The binder covers a mostly helical surface of disease resistance RPP13-like protein 3 from Sesamum, where charged and polar side chains mingle with methionines and other hydrophobic residues. Our target may be just one domain of that protein, and the binder is a nanobody, numbered sequentially along its chain.

Target sequence: MGGIGKSTLPREVYNHVDVAARFECRAWAAVSREFNPKEIIKSLMLQLLDREEKREMLEIMEKSDLQNVKNMLHQQLQGKRYFIVLDDVWQEEAWESLTGAFPDEEAYIEM

Starting nanobody: QVQLVETGGGLVQPGGSLKLSCAASGSISDFMMVGWYRQAPGKQRELVATMARNFALISEDSVKGRFTISRDNAKNTVYLQMNSLKPEDTAVYYCNADRGGSRGDDYWGQGTQVTVSS

Co-folded model of the target and the binder:
Amino acid sequence: MGGIGKSTLPREVYNHVDVAARFECRAWAAVSREFNPKEIIKSLMLQLLDREEKREMLEIMEKSDLQNVKNMLHQQLQGKRYFIVLDDVWQEEAWESLTGAFPDEEAYIEM
Amino acid sequence: QVQLVETGGGLVQPGGSLKLSCAASGSISDFMMVGWYRQAPGKQRELVATMARNFALISEDSVKGRFTISRDNAKNTVYLQMNSLKPEDTAVYYCNADRGGSRGDDYWGQGTQVTVSS
């Protein structure tokens, strides 16, 4: 069920009804040439939050350091079956900068 | 219009524990962030821990693993549990509540002294 690997996943698989039925929440981050771990986590958080929470949570995340933003994502995903795609993340340094943001169990992470 | 009252400070020996309380005169759920700052003599005030909505965040590396922030919405109170206290933790601890937004008001308590000394 859970795993980490380099992503070539088509968006059709991500949007498939079986993924939507199996996982409680989903998010997809596209990583640019200018890798920024805080911006990646903010992007994921905004996809996971309800619309009414987004503006306020964005302000909170802007005021927070990377470790606290990672902790927020960890708490948001804790206890949930989640499916996260980190598109075009193939460097180990990039993945290592996100350590601690994702709870271990009941998870699928594709890179 | 919101008053914040800190309690629970005092003198404690190194290794001891204290629990600070910040009681609000209004609903703390109206605030984006409610948390704790500290200011040691001759130092700038620094953020220690924050309840940012439902997220408990520890901002000072030196207190991670020793301090825990929590809240009780029914009592409109935010707590800072401080364990394994060290002399370096000696400071006035202030509660702050921030409504958020570009021009949102924030509020401060009067502060409570924590002194860690043998």
């Amino acid at each position: 069920m859970g795993g980490i690997g380099k992503s070539t996943l088509p968006r059709e698989v991500y949007n498939h009804v079986d993924v939507a039925a199996r996982f409680e929440c989903r998010a997809w981050a596209a990583v640019s040439r200018e890798f920024n771990p805080k911006e990646i986590i903010k992007s994921l958080m905004l996809q996971l939050l309800d619309r009414e929470e987004k503006r306020e949570m964005l302000e909170i995340m802007e005021k927070s350091d990377l470790q606290n933003v990672k902790n927020m994502l960890h708490q948001q995903l804790q206890g949930k079956r989640y499916f996260i795609v980190l598109d075009d993340v193939w460097q180990e340094e990039a993945w290592e900068s996100l350590t601690g943001a994702f709870p271990d169990e009941e998870a699928y992470i594709e890179m | 219009q919101v008053q914040l009252v800190e309690t629970g400070g005092g003198l404690v020996q190194p290794g001891g524990s204290l629990k600070l309380s910040c009681a609000a005169s209004g609903s703390i759920s109206d605030f984006m962030m409610v948390g704790w700052y500290r200011q040691a003599p001759g130092k700038q005030r620094e953020l220690v821990a924050t309840m940012a909505r439902n997220f408990a965040l520890i901002s000072e590396d030196s207190v991670k693993g020793r301090f825990t922030i929590s809240r009780d919405n029914a009592k409109n109170t935010v707590y800072l549990q401080m364990n394994s206290l060290k002399p370096e933790d000696t400071a006035v601890y202030y509660c702050n509540a921030d409504r958020g937004g570009s021009r949102g008001d924030d509020y401060w308590g009067q502060g409570t002294q924590v002194t860690v000394s043998s």

All structures and binding effects here are computed estimates that only experiments could confirm. Each mutant is made from, and compared with, the parent sequence, meaning the best design so far, and replaces it only if predicted to bind better.

## Mutant 1: R53K

For the R53K mutant, binding to the target probably stays about the same. The binder's Arg53, in CDR2, lies against the target's Glu56 and forms a salt bridge with it. Lysine keeps that bridge and leans on the target's Met57 instead, suggesting that either long, positive side chain serves.

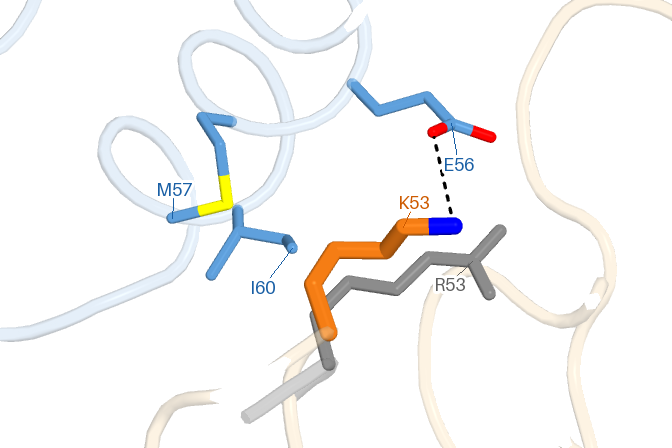
R53K near the target's Glu56, Met57 and Ile60, with the old side chain gray, the new one orange and target residues blue. Throughout, dashed lines are the polar contacts of just the one model drawn; only those that persist from model to model count as bonds in the text.

## Mutant 2: L57M

If we introduce L57M, we expect much looser binding. Leu57 in CDR2 rests against the target's Asn68 and Met72, but the mutant cannot be placed reliably. Methionine is also hydrophobic, so leucine's compact, branched shape may be what matters.

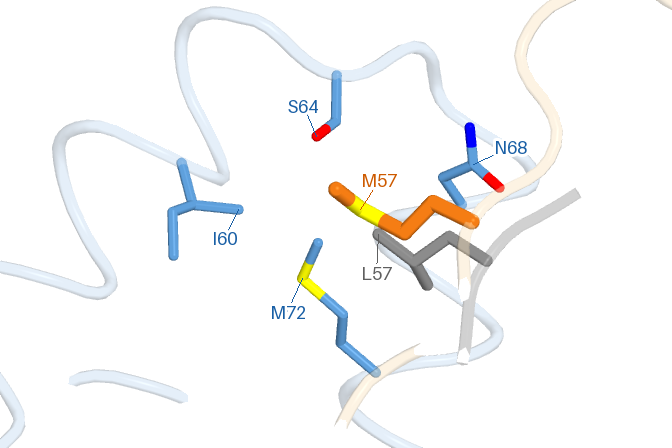
L57M beside the target's Ile60, Ser64, Asn68 and Met72.

## Mutant 3: R53G

When you put R53G into the binder, predicted affinity falls. No dependable bound structure emerges, but glycine has no side chain to reach the target's Glu56, so losing the salt bridge is a likely cause.

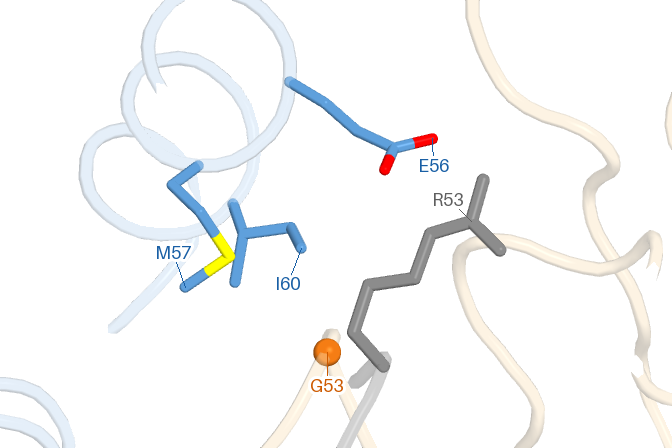
R53G laid onto the parent's pose, with the target's Glu56, Met57 and Ile60.

## Mutant 4: R53H

The computed affinity of the R53H mutant, set against the parent sequence, comes out behind. Its placement is uncertain. Histidine is shorter than arginine or lysine and mostly uncharged, which supports the idea that the target's Glu56 needs a partner with reach and positive charge.

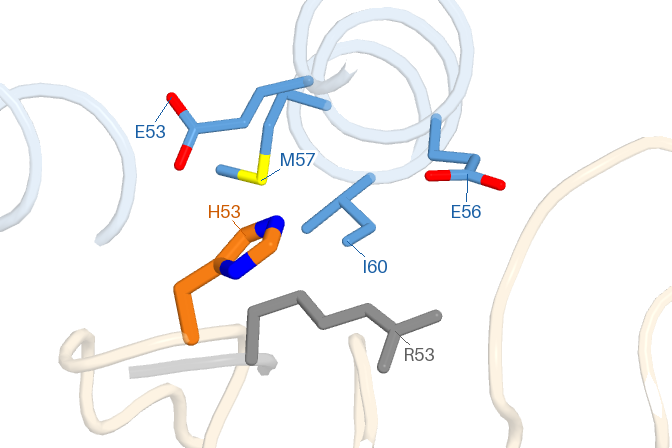
R53H near the target's Glu53, Glu56, Met57 and Ile60.

## Mutant 5: I58P and G100R

Looking at I58P with G100R, the predicted verdict is unfavorable. Ile58 in CDR2 only grazes the target's Asn68, as Gly100 in CDR3 does Glu59. Proline might distort the backbone, but with two mutations and no trustworthy pose we cannot assign blame.

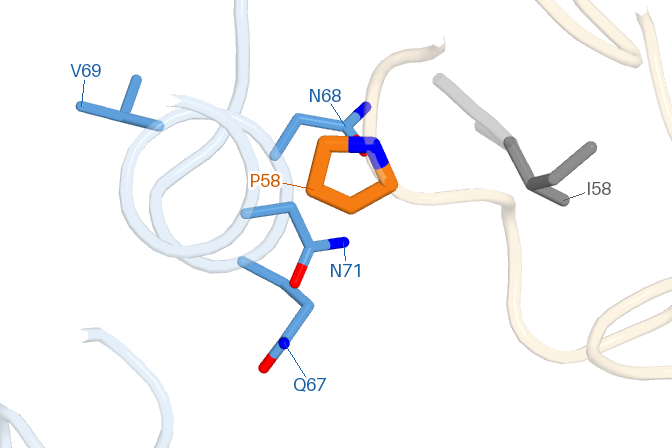
I58P laid onto the parent's pose, with the target's Gln67, Asn68, Val69 and Asn71.

## Mutant 6: G101F

With G101F, binding probably persists roughly unchanged. Gly101 in CDR3 hydrogen-bonds through its backbone to the target's Glu59. Phenylalanine keeps this bond and adds packing against the target's Arg55, Glu56 and Glu59, though a nonpolar ring may gain little among charged residues.

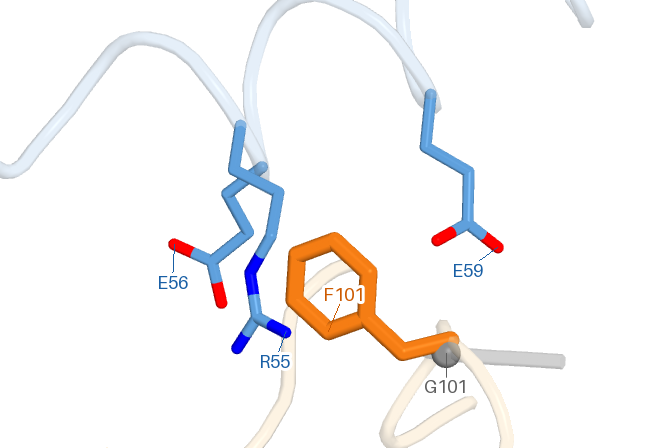
G101F beside the target's Arg55, Glu56 and Glu59.

## Mutant 7: I58R

Introduce I58R, and what we see in the model is looser binding. The mutant has no well-defined pose, and Ile58's faint contact with the target's Asn68 hardly explains the loss. Isoleucine may instead support the nanobody's own structure.

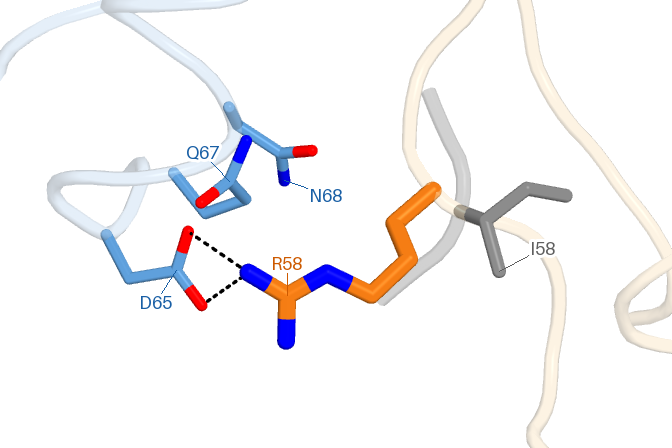
I58R near the target's Asp65, Gln67 and Asn68.

## Mutant 8: A56P

When you put in A56P, predicted affinity falls sharply. Ala56 in CDR2 makes a backbone hydrogen bond to the target's Gln75, whereas the mutant finds no convincing position. Proline restricts the backbone and lacks an amide hydrogen, either of which could upset this bond.

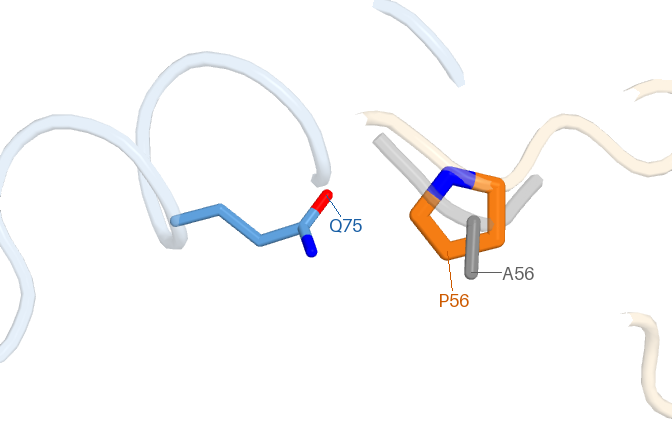
A56P beside the target's Gln75.

## Mutant 9: A56L

The modelled affinity of the A56L mutant comes out ahead of the parent sequence. Leucine preserves the backbone hydrogen bond to the target's Gln75 but adds no new contact, so the contacts leave the gain unexplained. We carry A56L forward.

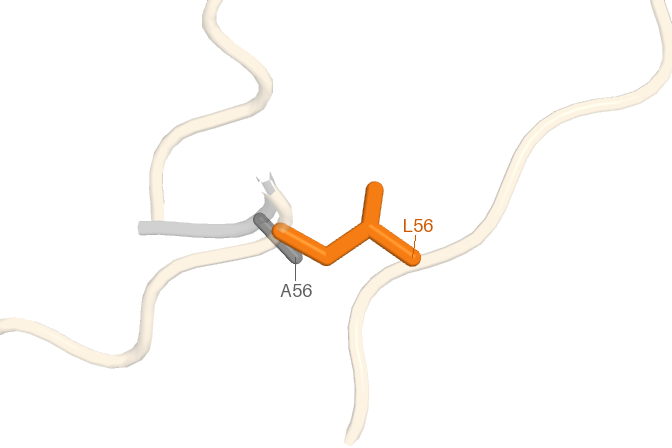
A56L, with no target residue close enough to be drawn.

## Mutant 10: I58L and G101L

For I58L with G101L, the computed verdict is strongly unfavorable. In the parent sequence, Ile58 brushes the target's Asn68 and Asn71, and Gly101 bonds to Glu59; the mutant's pose is unresolved. Position 101 has tolerated phenylalanine, which casts suspicion on I58L, but neither mutation is tested alone.

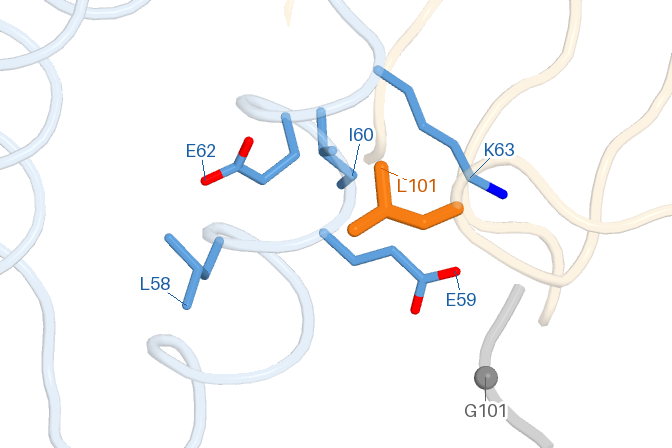
G101L laid onto the parent's pose, with the target's Leu58, Glu59, Ile60, Glu62 and Lys63.

## Mutant 11: D98Y and G101R

For the mutant combining D98Y and G101R, both in CDR3, binding probably improves. Asp98 forms a salt bridge with the target's Lys63; tyrosine trades it for packing against Lys63 and Glu59, plus a hydrogen bond to Glu59. Arg101 retains the backbone bond to Glu59 and brings positive charge to an acidic neighborhood. Either could account for the gain, and both join the parent sequence.

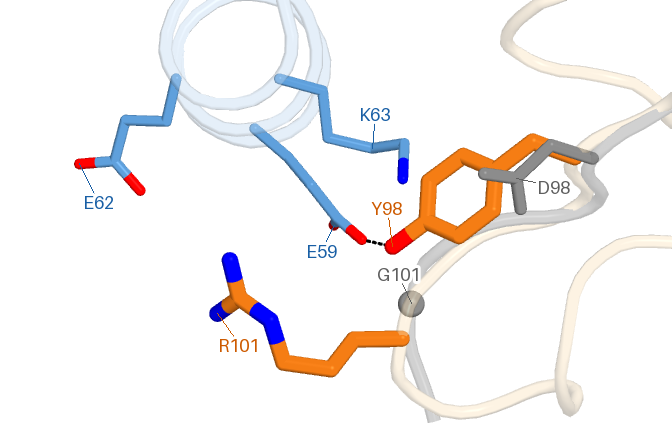
D98Y and G101R beside the target's Glu59, Glu62 and Lys63.

## Mutant 12: N54R

If we introduce N54R, the prediction is tighter binding. Asn54 in CDR2 scarcely reaches the target's Gln75. The longer arginine forms a salt bridge with the target's Glu53 and a hydrogen bond to Gln76, plausibly engaging partners that asparagine cannot reach. We keep N54R.

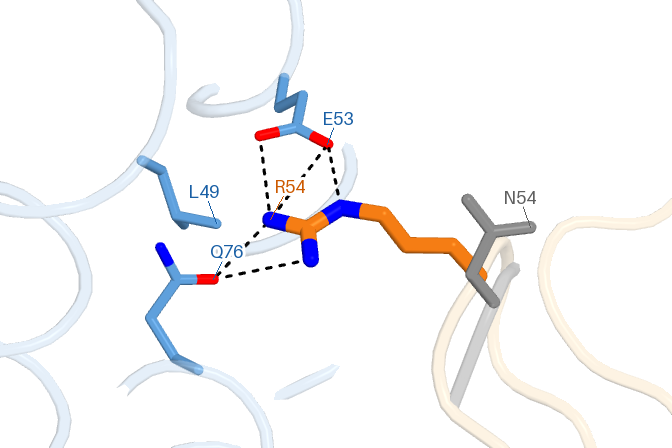
N54R with the target's Leu49, Glu53 and Gln76.

## Mutant 13: M32L

When you put M32L into CDR1, predicted affinity holds. Methionine and leucine both sit against the target's Glu56, Glu59 and Ile60, so this spot seems to accept either medium-sized hydrophobic side chain. Met32 stays.

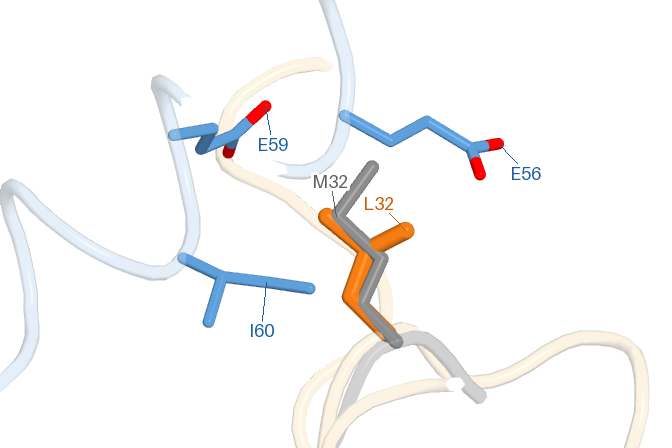
M32L against the target's Glu56, Glu59 and Ile60.

## Mutant 14: F55H

The computed affinity of the F55H mutant comes out far behind. Phe55 in CDR2 nestles among the target's Met45, Leu49, Met57, Met72, Gln75 and Gln76. The mutant cannot be positioned with confidence; histidine's smaller, polar ring presumably suits this largely hydrophobic pocket poorly.

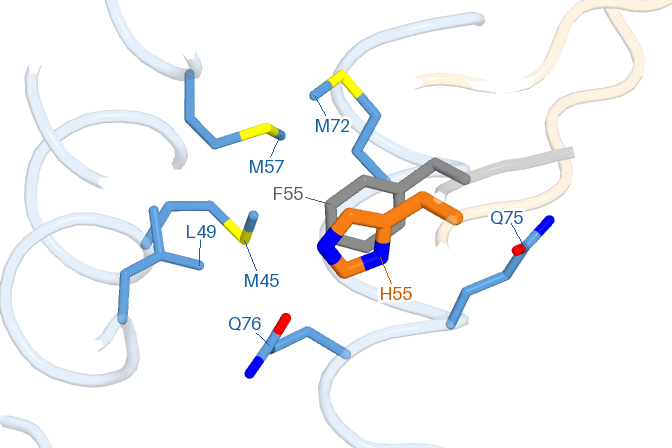
F55H among the target's Met45, Leu49, Met57, Met72, Gln75 and Gln76.

## Mutant 15: R54P

Looking at R54P, the modelled verdict is very unfavorable. No reliable complex emerges. Proline cannot reproduce arginine's bonds to the target's Glu53 and Gln76, and it may also bend the loop that positions the binder's Phe55.

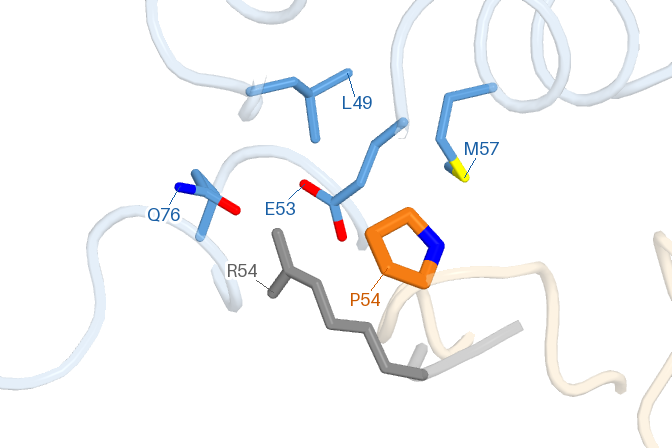
R54P laid onto the parent's pose, with the target's Leu49, Glu53, Met57 and Gln76.

## Mutant 16: G100R

With G100R alone, binding probably remains much as it is. Where Gly100 skims the target's Glu59, arginine forms a salt bridge with Glu56. However, the binder's Leu57 loses contact with the target's Asn71, and its Ser59 loses a hydrogen bond to Asn68, so gains and losses may cancel. This result also hints that I58P caused the loss in mutant 5, although the parent sequence has since changed.

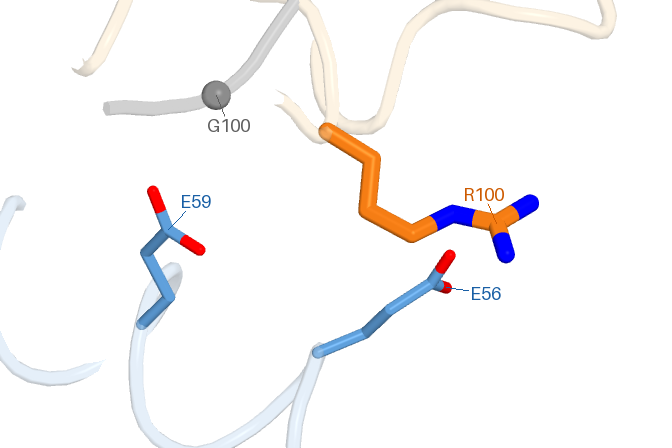
G100R beside the target's Glu56 and Glu59.

## What the predictions favor

The best design is mutant 12, carrying N54R, A56L, D98Y and G101R. It is predicted to bind far better than the starting nanobody, with moderate confidence in the modelled interface.

Final nanobody: QVQLVETGGGLVQPGGSLKLSCAASGSISDFMMVGWYRQAPGKQRELVATMARRFLLISEDSVKGRFTISRDNAKNTVYLQMNSLKPEDTAVYYCNAYRGRSRGDDYWGQGTQVTVSS

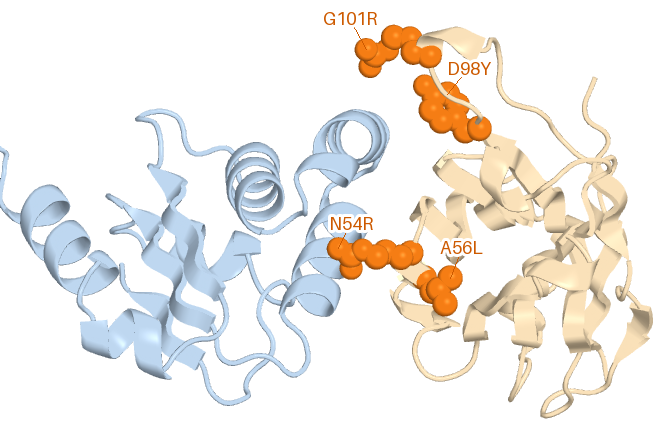
The final complex, with the target pale blue, the binder pale orange and side chains that differ from the start as orange spheres.

The predictions favor a hydrophobic core flanked by complementary charges. In CDR2, Phe55 fills the pocket around the target's Met57 and Met72, with branched Leu57 alongside, while the binder's Met32, Met33 and Ala52 cover the target's Ile60. Long, positive side chains suit the target's glutamates: arginine or lysine at 53 for Glu56, and arginine at 54 for Glu53. Position 56 needs a backbone able to bond to Gln75, with leucine preferred over alanine.

In CDR3, Tyr98 and Arg101 are favored as a pair around the target's Glu59. In the final model, Arg101 also forms a salt bridge with the target's Glu62, and the binder's Asp106 pairs with Lys63.

The predictions argue against proline in CDR2, histidine at 55, methionine at 57, short or uncharged residues at 53, and probably replacing Ile58. Extra contacts alone are no guarantee of better predicted binding, especially when existing ones are lost in exchange.